Engineer: The target is a GrpB family protein from Bacillaceae: MARKVEVTEYQPDWKAFCQSEVHRLSLVLDQEQVHFHHIGSTAVPGLAAKPIIDLLAEVPDLSWIDRRSPLIESKLGYIARGENGIAGRRYFFYETGDGTRLFHLHAYPVNHPEIERHLAFRDYLIAHPNTARSYGTLKKKLADKHPDDIDSYISGKDEFVKEAERAALKWKKGCP

The starting nanobody, numbered sequentially along its chain, is: EVQLVESGGGLVQAGGSLRLSCVASGIILKNHDMAWYRQPPGNERDWVATIIDEKTKEADSVKGRFTVSRDNAKNTLYLQMNSLEPEDTATYYCWDHKHFIWGQGTLVTVSS

The two are predicted to dock like this:
Amino acid sequence: MARKVEVTEYQPDWKAFCQSEVHRLSLVLDQEQVHFHHIGSTAVPGLAAKPIIDLLAEVPDLSWIDRRSPLIESKLGYIARGENGIAGRRYFFYETGDGTRLFHLHAYPVNHPEIERHLAFRDYLIAHPNTARSYGTLKKKLADKHPDDIDSYISGKDEFVKEAERAALKWKKGCP
Amino acid sequence: EVQLVESGGGLVQAGGSLRLSCVASGIILKNHDMAWYRQPPGNERDWVATIIDEKTKEADSVKGRFTVSRDNAKNTLYLQMNSLEPEDTATYYCWDHKHFIWGQGTLVTVSS
Repeated sequence: MARKVEVTEYQPDWKAFCQSEVHRLSLVLDQEQVHFHHIGSTAVPGLAAKPIIDLLAEVPDLSWIDRRSPLIESKLGYIARGENGIAGRRYFFYETGDGTRLFHLHAYPVNHPEIERHLAFRDYLIAHPNTARSYGTLKKKLADKHPDDIDSYISGKDEFVKEAERAALKWKKGCP
Repeated sequence: EVQLVESGGGLVQAGGSLRLSCVASGIILKNHDMAWYRQPPGNERDWVATIIDEKTKEADSVKGRFTVSRDNAKNTLYLQMNSLEPEDTATYYCWDHKHFIWGQGTLVTVSS
């Protein structure tokens, strides 16, 4: 069955769900060695998004997270997918009992460049509401156009995302 | 069909106590990660407490005053609320992580 593309208006509950999920993860991961961030579109107030909450975990190194991957799977119900296209990442996803994708977990060792890119992108969109609104409009249009074609949805937003990431990193370098 | 039904809300004076209950049907509650959330009037829903197996965690704003627990024989989740403050006024919701569902909520009003 083809993956459906569903984009919703911003839901304030996403913040509360992320907070609760950080707590769940912290019950099986050492809190003093992991730092969590809410990232992606659901971390940006007012931004329409697929209702999938992205979490970034800063971990000491990849072997640390690999040793704990079985607990993340067996205790918390995540499915591990290794790098899943980004070198130096460990990627996990969680689906509810009915198969609805709810959480993505991205684990990176400290100082990995993807950490800055994710955070800058989030912070940039928070600081630039009109840009976030334009992105949300684009996503809704793409979801309407490609309701059963996730690849076309992803491809259709790629240029916007690349430009926004470049602008976000430049903007962050200019911050005091 | 999975259902969560909260009860035990009401009007209470500051400093008082209430115990909220959440009766589950259609699931075996002990096999699920469960939580309490609350929504103050005119505000966003906030996380209050989580229970996974026997481990619990409470939000800093209620730590030491609220305790989450469950009675697996009764398939019921509890929230014991002590030393209530006017800021605790909210509709309280029981939540099942596995099915991503809420109950209907129960209103707690704390008067000064």

Analyst: Every structure and binding outcome here is a computed prediction, not a measurement.

Engineer: What does D33Y do in the binder's CDR1?

Analyst: Predicted binding is sharply reduced. D33 forms a salt bridge with target R24, whereas the mutant cannot be placed reliably on the target. Tyrosine removes the charge and may be too bulky here. The starting design remains the template for further edits.

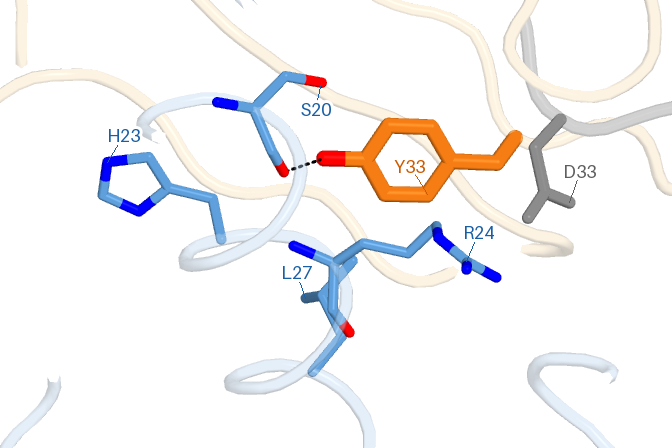
D33Y near target S20, H23, R24 and L27, with the old side chain gray, the new one orange and target residues blue. Each close-up shows one of several predicted models, with close polar atoms joined by dashes; the description keeps to bonds found in a majority of the models.

Engineer: What about K57D in CDR2 together with H97R in CDR3?

Analyst: Predicted binding is greatly improved, and this becomes the template. K57 rested against target H23; D57 hydrogen-bonds to it and also reaches L27. H97 hydrogen-bonded to target E21, R24 and Y94. R97 keeps the Y94 bond, touches F103 and forms a salt bridge with E21, which may offset having R24's positive charge nearby. Either edit could be responsible, or both.

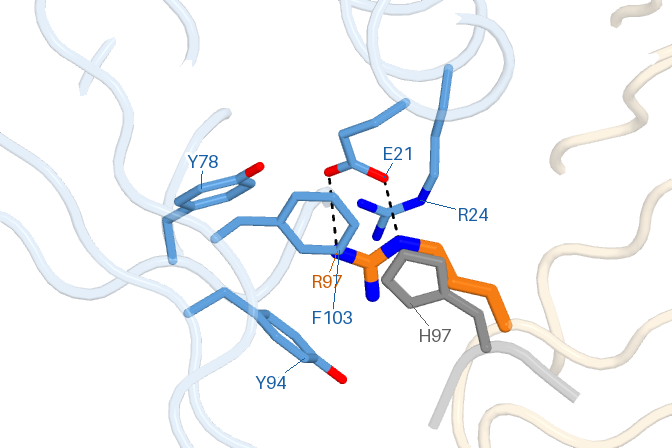
H97R with target E21, R24, Y78, Y94 and F103.

Engineer: And D53E with D57Y, both in CDR2?

Analyst: They are predicted to impair binding severely. In the template, D53 pairs with target K75 and D57 bonds to H23, but the mutant has no dependable binding position. A longer acid might misalign the first contact, or a large ring disrupt the second.

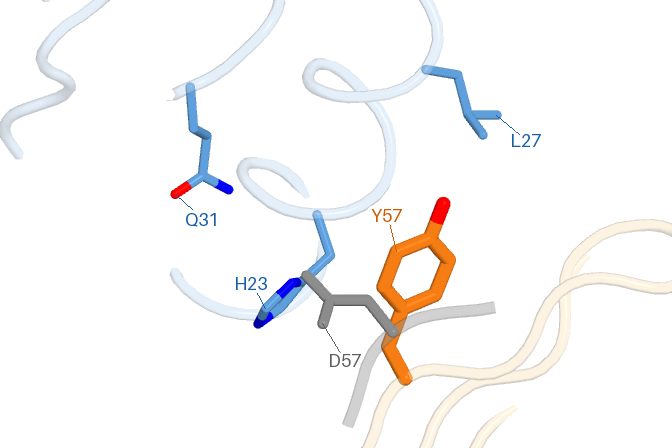
D57Y with target H23, L27 and Q31.

Engineer: How does D33R fare alongside T50N in CDR2?

Analyst: Predicted binding is heavily reduced. D33 pairs with target R24, while T50 lies against R24 and hydrogen-bonds to S20. No convincing complex emerges for the mutant. Arginine facing arginine suggests repulsion and crowding, though N50 may contribute.

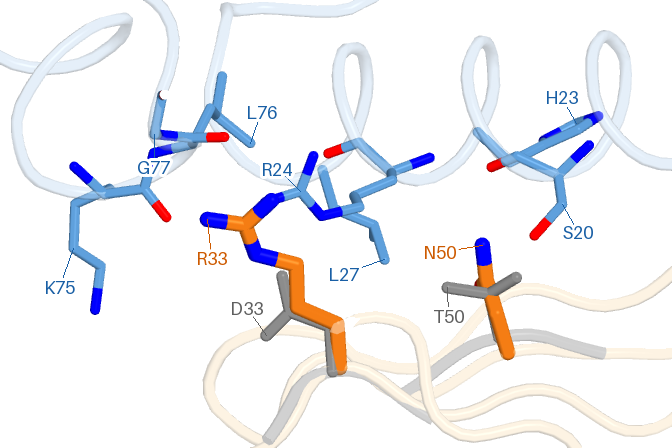
D33R and T50N, laid onto the template's pose, with target S20, H23, R24, L27, K75, L76 and G77.

Engineer: What happens with E54T in CDR2?

Analyst: Predicted binding is reduced, so the template stays. Neither residue makes lasting contact with the target, and binder Y37 even gains a hydrogen bond to the backbone of target A16. The contacts don't explain the loss.

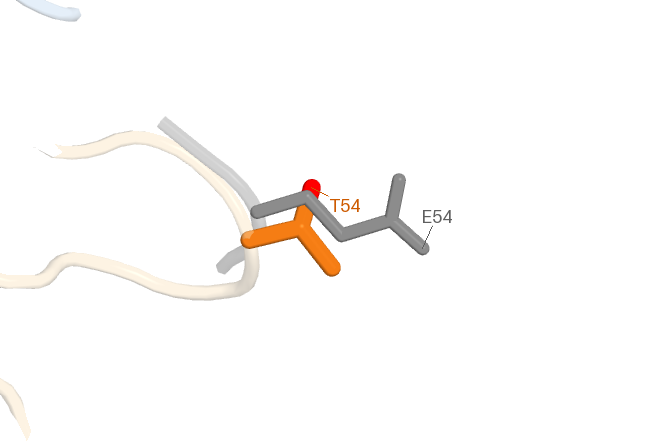
E54T, with no target residue close enough to draw.

Engineer: And D33G?

Analyst: It is predicted to improve binding and is carried forward. Glycine gives up the salt bridge and only grazes target R24. Meanwhile, binder H32 meets target L76, and framework W47 reaches A16 and takes over from Y37 in hydrogen-bonding to S20. Binder R97 loses its bond to target Y94. Removing the side chain may let the surfaces settle differently, outweighing the lost charge pair.

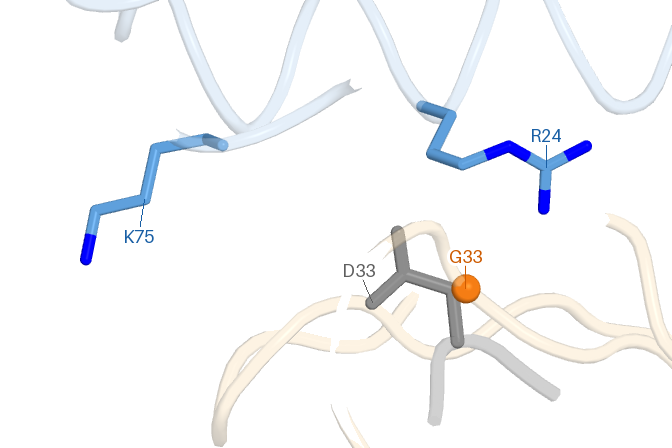
D33G with target R24 and K75.

Engineer: What if I51G, D57K and R97P come together?

Analyst: Predicted binding is drastically reduced, and the mutant finds no settled position. I51 has no stable target contact, but D57 bonds to target H23, and R97 to E21 and the L76 backbone. Proline cannot replace those arginine contacts, and lysine undoes the earlier edit at 57. The blame cannot be divided.

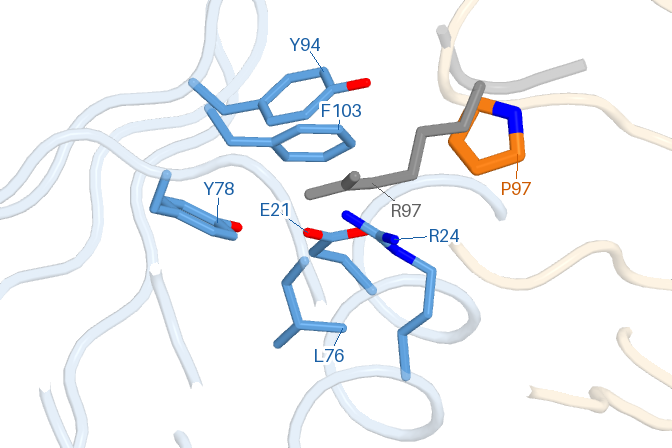
R97P with target E21, R24, L76, Y78, Y94 and F103.

Engineer: What does I52T do in CDR2?

Analyst: It is predicted to impair binding greatly. I52 nestles among target R24, L27, V28 and L76, a largely hydrophobic patch, while the mutant's placement is uncertain. In this template, the smaller, more polar threonine probably covers that patch poorly.

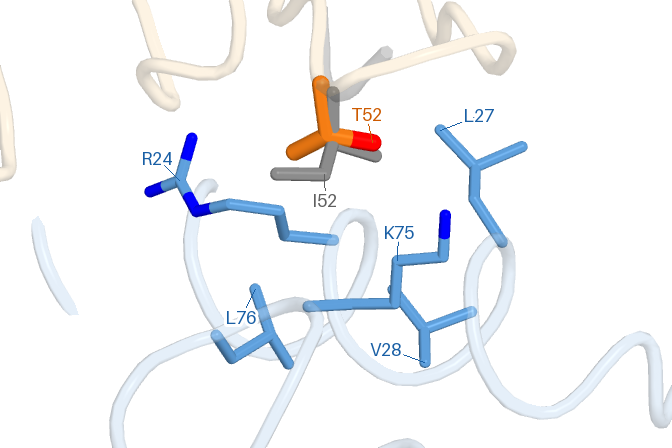
I52T, laid onto the template's pose, with target R24, L27, V28, K75 and L76.

Engineer: How about H32V in CDR1?

Analyst: Predicted binding is reduced. H32 lies against target L76 and G77, whereas valine only brushes K75 and L76, probably for lack of reach. Binder W47 also loses target A16, and T50 loses a hydrogen bond to R24.

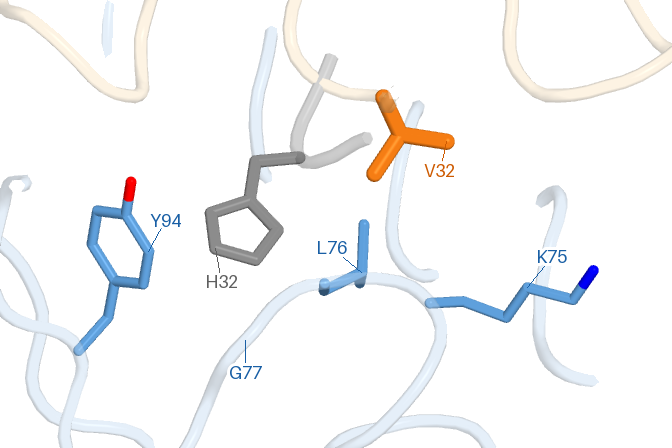
H32V with target K75, L76, G77 and Y94.

Engineer: And R97V?

Analyst: This edit is predicted to impair binding badly, leaving no trustworthy pose. R97 pairs with target E21, leans on R24, L76 and Y94, and hydrogen-bonds to the L76 backbone. Valine is short and nonpolar, so the site appears to need reach and polar groups.

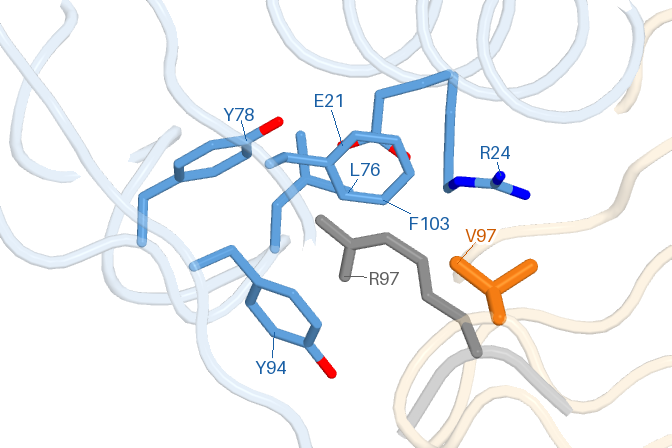
R97V, laid onto the template's pose, with target E21, R24, L76, Y78, Y94 and F103.

Engineer: What about G33I and A35P in CDR1, with F100L in CDR3?

Analyst: Together they are predicted to impair binding. I33 touches target R24 more fully than glycine, and P35, like alanine, only skims S20 and R24. L100 keeps target L102 but trades F17 for T96. Binder H32, W47 and T50 also lose contacts. Giving up the aromatic pairing with F17 may matter, but this mutant doesn't isolate it.

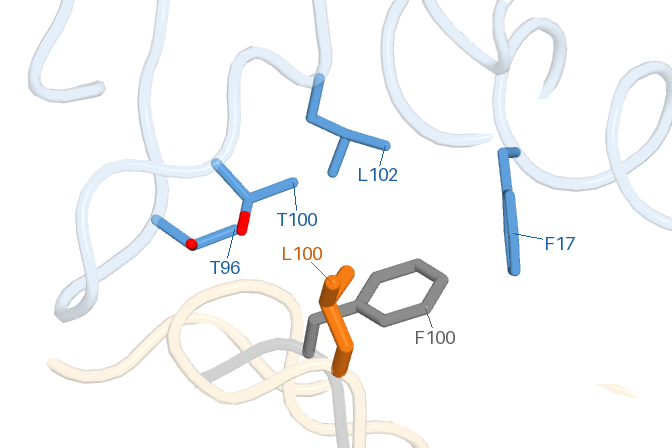
F100L with target F17, T96, T100 and L102.

Engineer: And I51L with T56G in CDR2?

Analyst: Predicted binding is strongly reduced, with no reliable arrangement for the complex. I51 makes no persistent target contact and T56 hardly reaches target L27, so contacts offer little explanation. These residues may support the loop's shape.

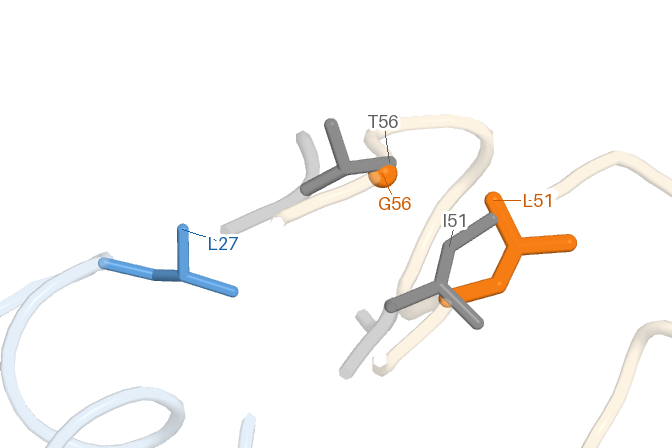
T56G and I51L with target L27.

Engineer: What happens when I52T is paired with D53G?

Analyst: Predicted binding is again greatly reduced, and the mutant's position is unresolved. The edits remove both the isoleucine in the target's hydrophobic patch and the acid paired with target K75. D53G does not rescue I52T here.

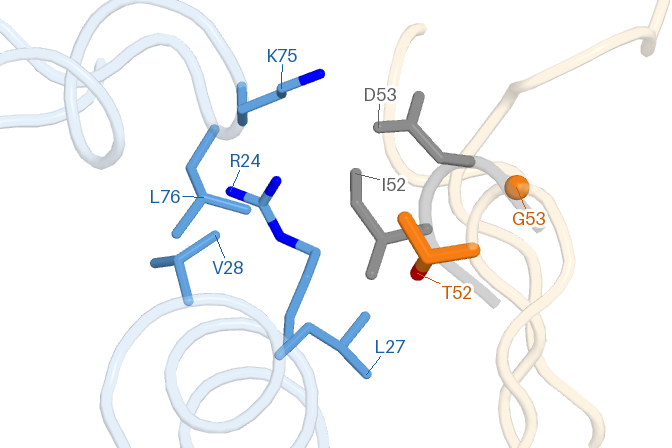
I52T and D53G with target R24, L27, V28, K75 and L76.

Engineer: And G33D, I52T and D53G together?

Analyst: Predicted binding is improved, making this the template. D33 rests against target R24, though without a salt bridge. T52 gives up the wider hydrophobic patch but hydrogen-bonds to R24, as does the backbone of binder I51. G53 drops the pairing with target K75, binder H32 loses L76, and T50 loses its bond to R24.

Only G33D separates this from the previous mutant, so aspartate makes the difference in this setting, although glycine was preferred alongside I52 and D53. It may help position target R24 for the new hydrogen bonds.

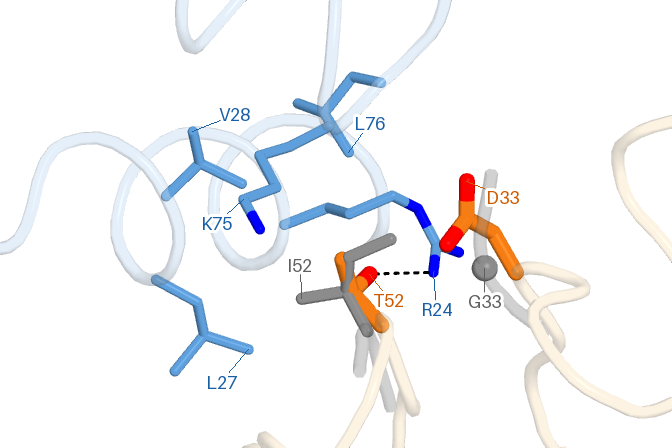
I52T and G33D with target R24, L27, V28, K75 and L76.

Engineer: How does K55Y in CDR2 fare with R97V?

Analyst: The pair is predicted to impair binding severely, and no credible pose results. K55 touches target L27 and hydrogen-bonds to its backbone, while R97 pairs with E21. R97V alone was very damaging in the previous template, so this says little about tyrosine at 55.

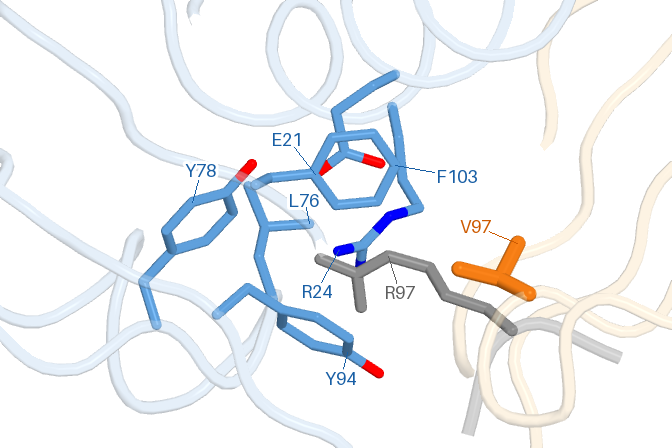
R97V with target E21, R24, L76, Y78, Y94 and F103.

Engineer: What about A35L with K55F?

Analyst: Predicted binding is markedly reduced, by a large margin. L35, like alanine, makes only glancing contact with target S20 and R24, and F55 loses lysine's hold on L27. Binder D33 regains its salt bridge and Y37 its bond to target S20, but W47 and T50 lose their bonds to S20, and I51 its bond to R24. Leucine's bulk or the lost lysine contact might shift the interface.

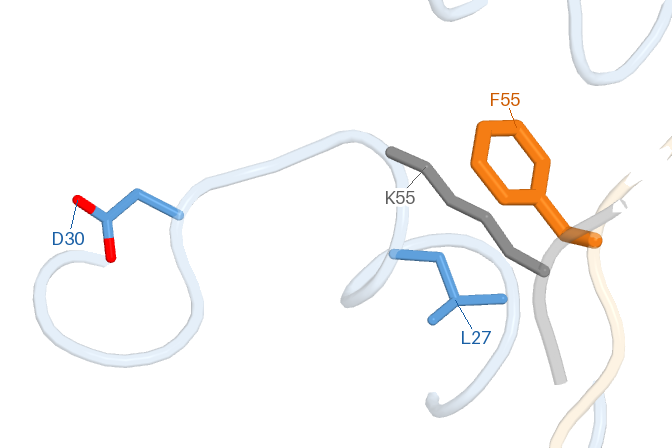
K55F with target L27 and D30.

Engineer: Which design comes out best?

Analyst: The one from the G33D, I52T and D53G mutant. Relative to the start it carries I52T, D53G, K57D and H97R, with greatly improved predicted binding and a confidently modelled interface. Its sequence is: EVQLVESGGGLVQAGGSLRLSCVASGIILKNHDMAWYRQPPGNERDWVATITGEKTDEADSVKGRFTVSRDNAKNTLYLQMNSLEPEDTATYYCWDRKHFIWGQGTLVTVSS

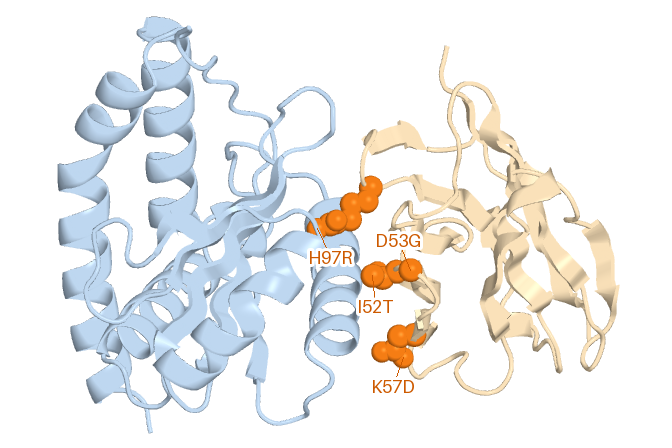
The whole final complex, with the target pale blue, the binder pale orange and side chains that differ from the start as orange spheres.

Engineer: What does this target want from a binder?

Analyst: The predictions favor aromatic cover along the target's helix around F17 and S20, with polar partners near E21, H23 and R24. Binder Y37, W95, F100 and W102 gather around target F17, W47 and T50 hydrogen-bond to S20, and R45 pairs with D13. Most of these were never varied, so their importance is inferred from contacts.

The preferred design has a long, positive side chain at binder 97 for target E21, an aspartate at 57 for H23, and a lysine at 55 for the L27 backbone. Around target R24, binder positions 33, 52 and 53 are best chosen together: glycine at 33 suits I52 and D53, while aspartate with T52 and G53 does better still.

The predictions argue against large residues at binder 33, valine at 32 or 97, and I52T beside G33. They also urge caution at 51, 54 and 56, where mutants lost predicted binding even though those side chains have little or no target contact.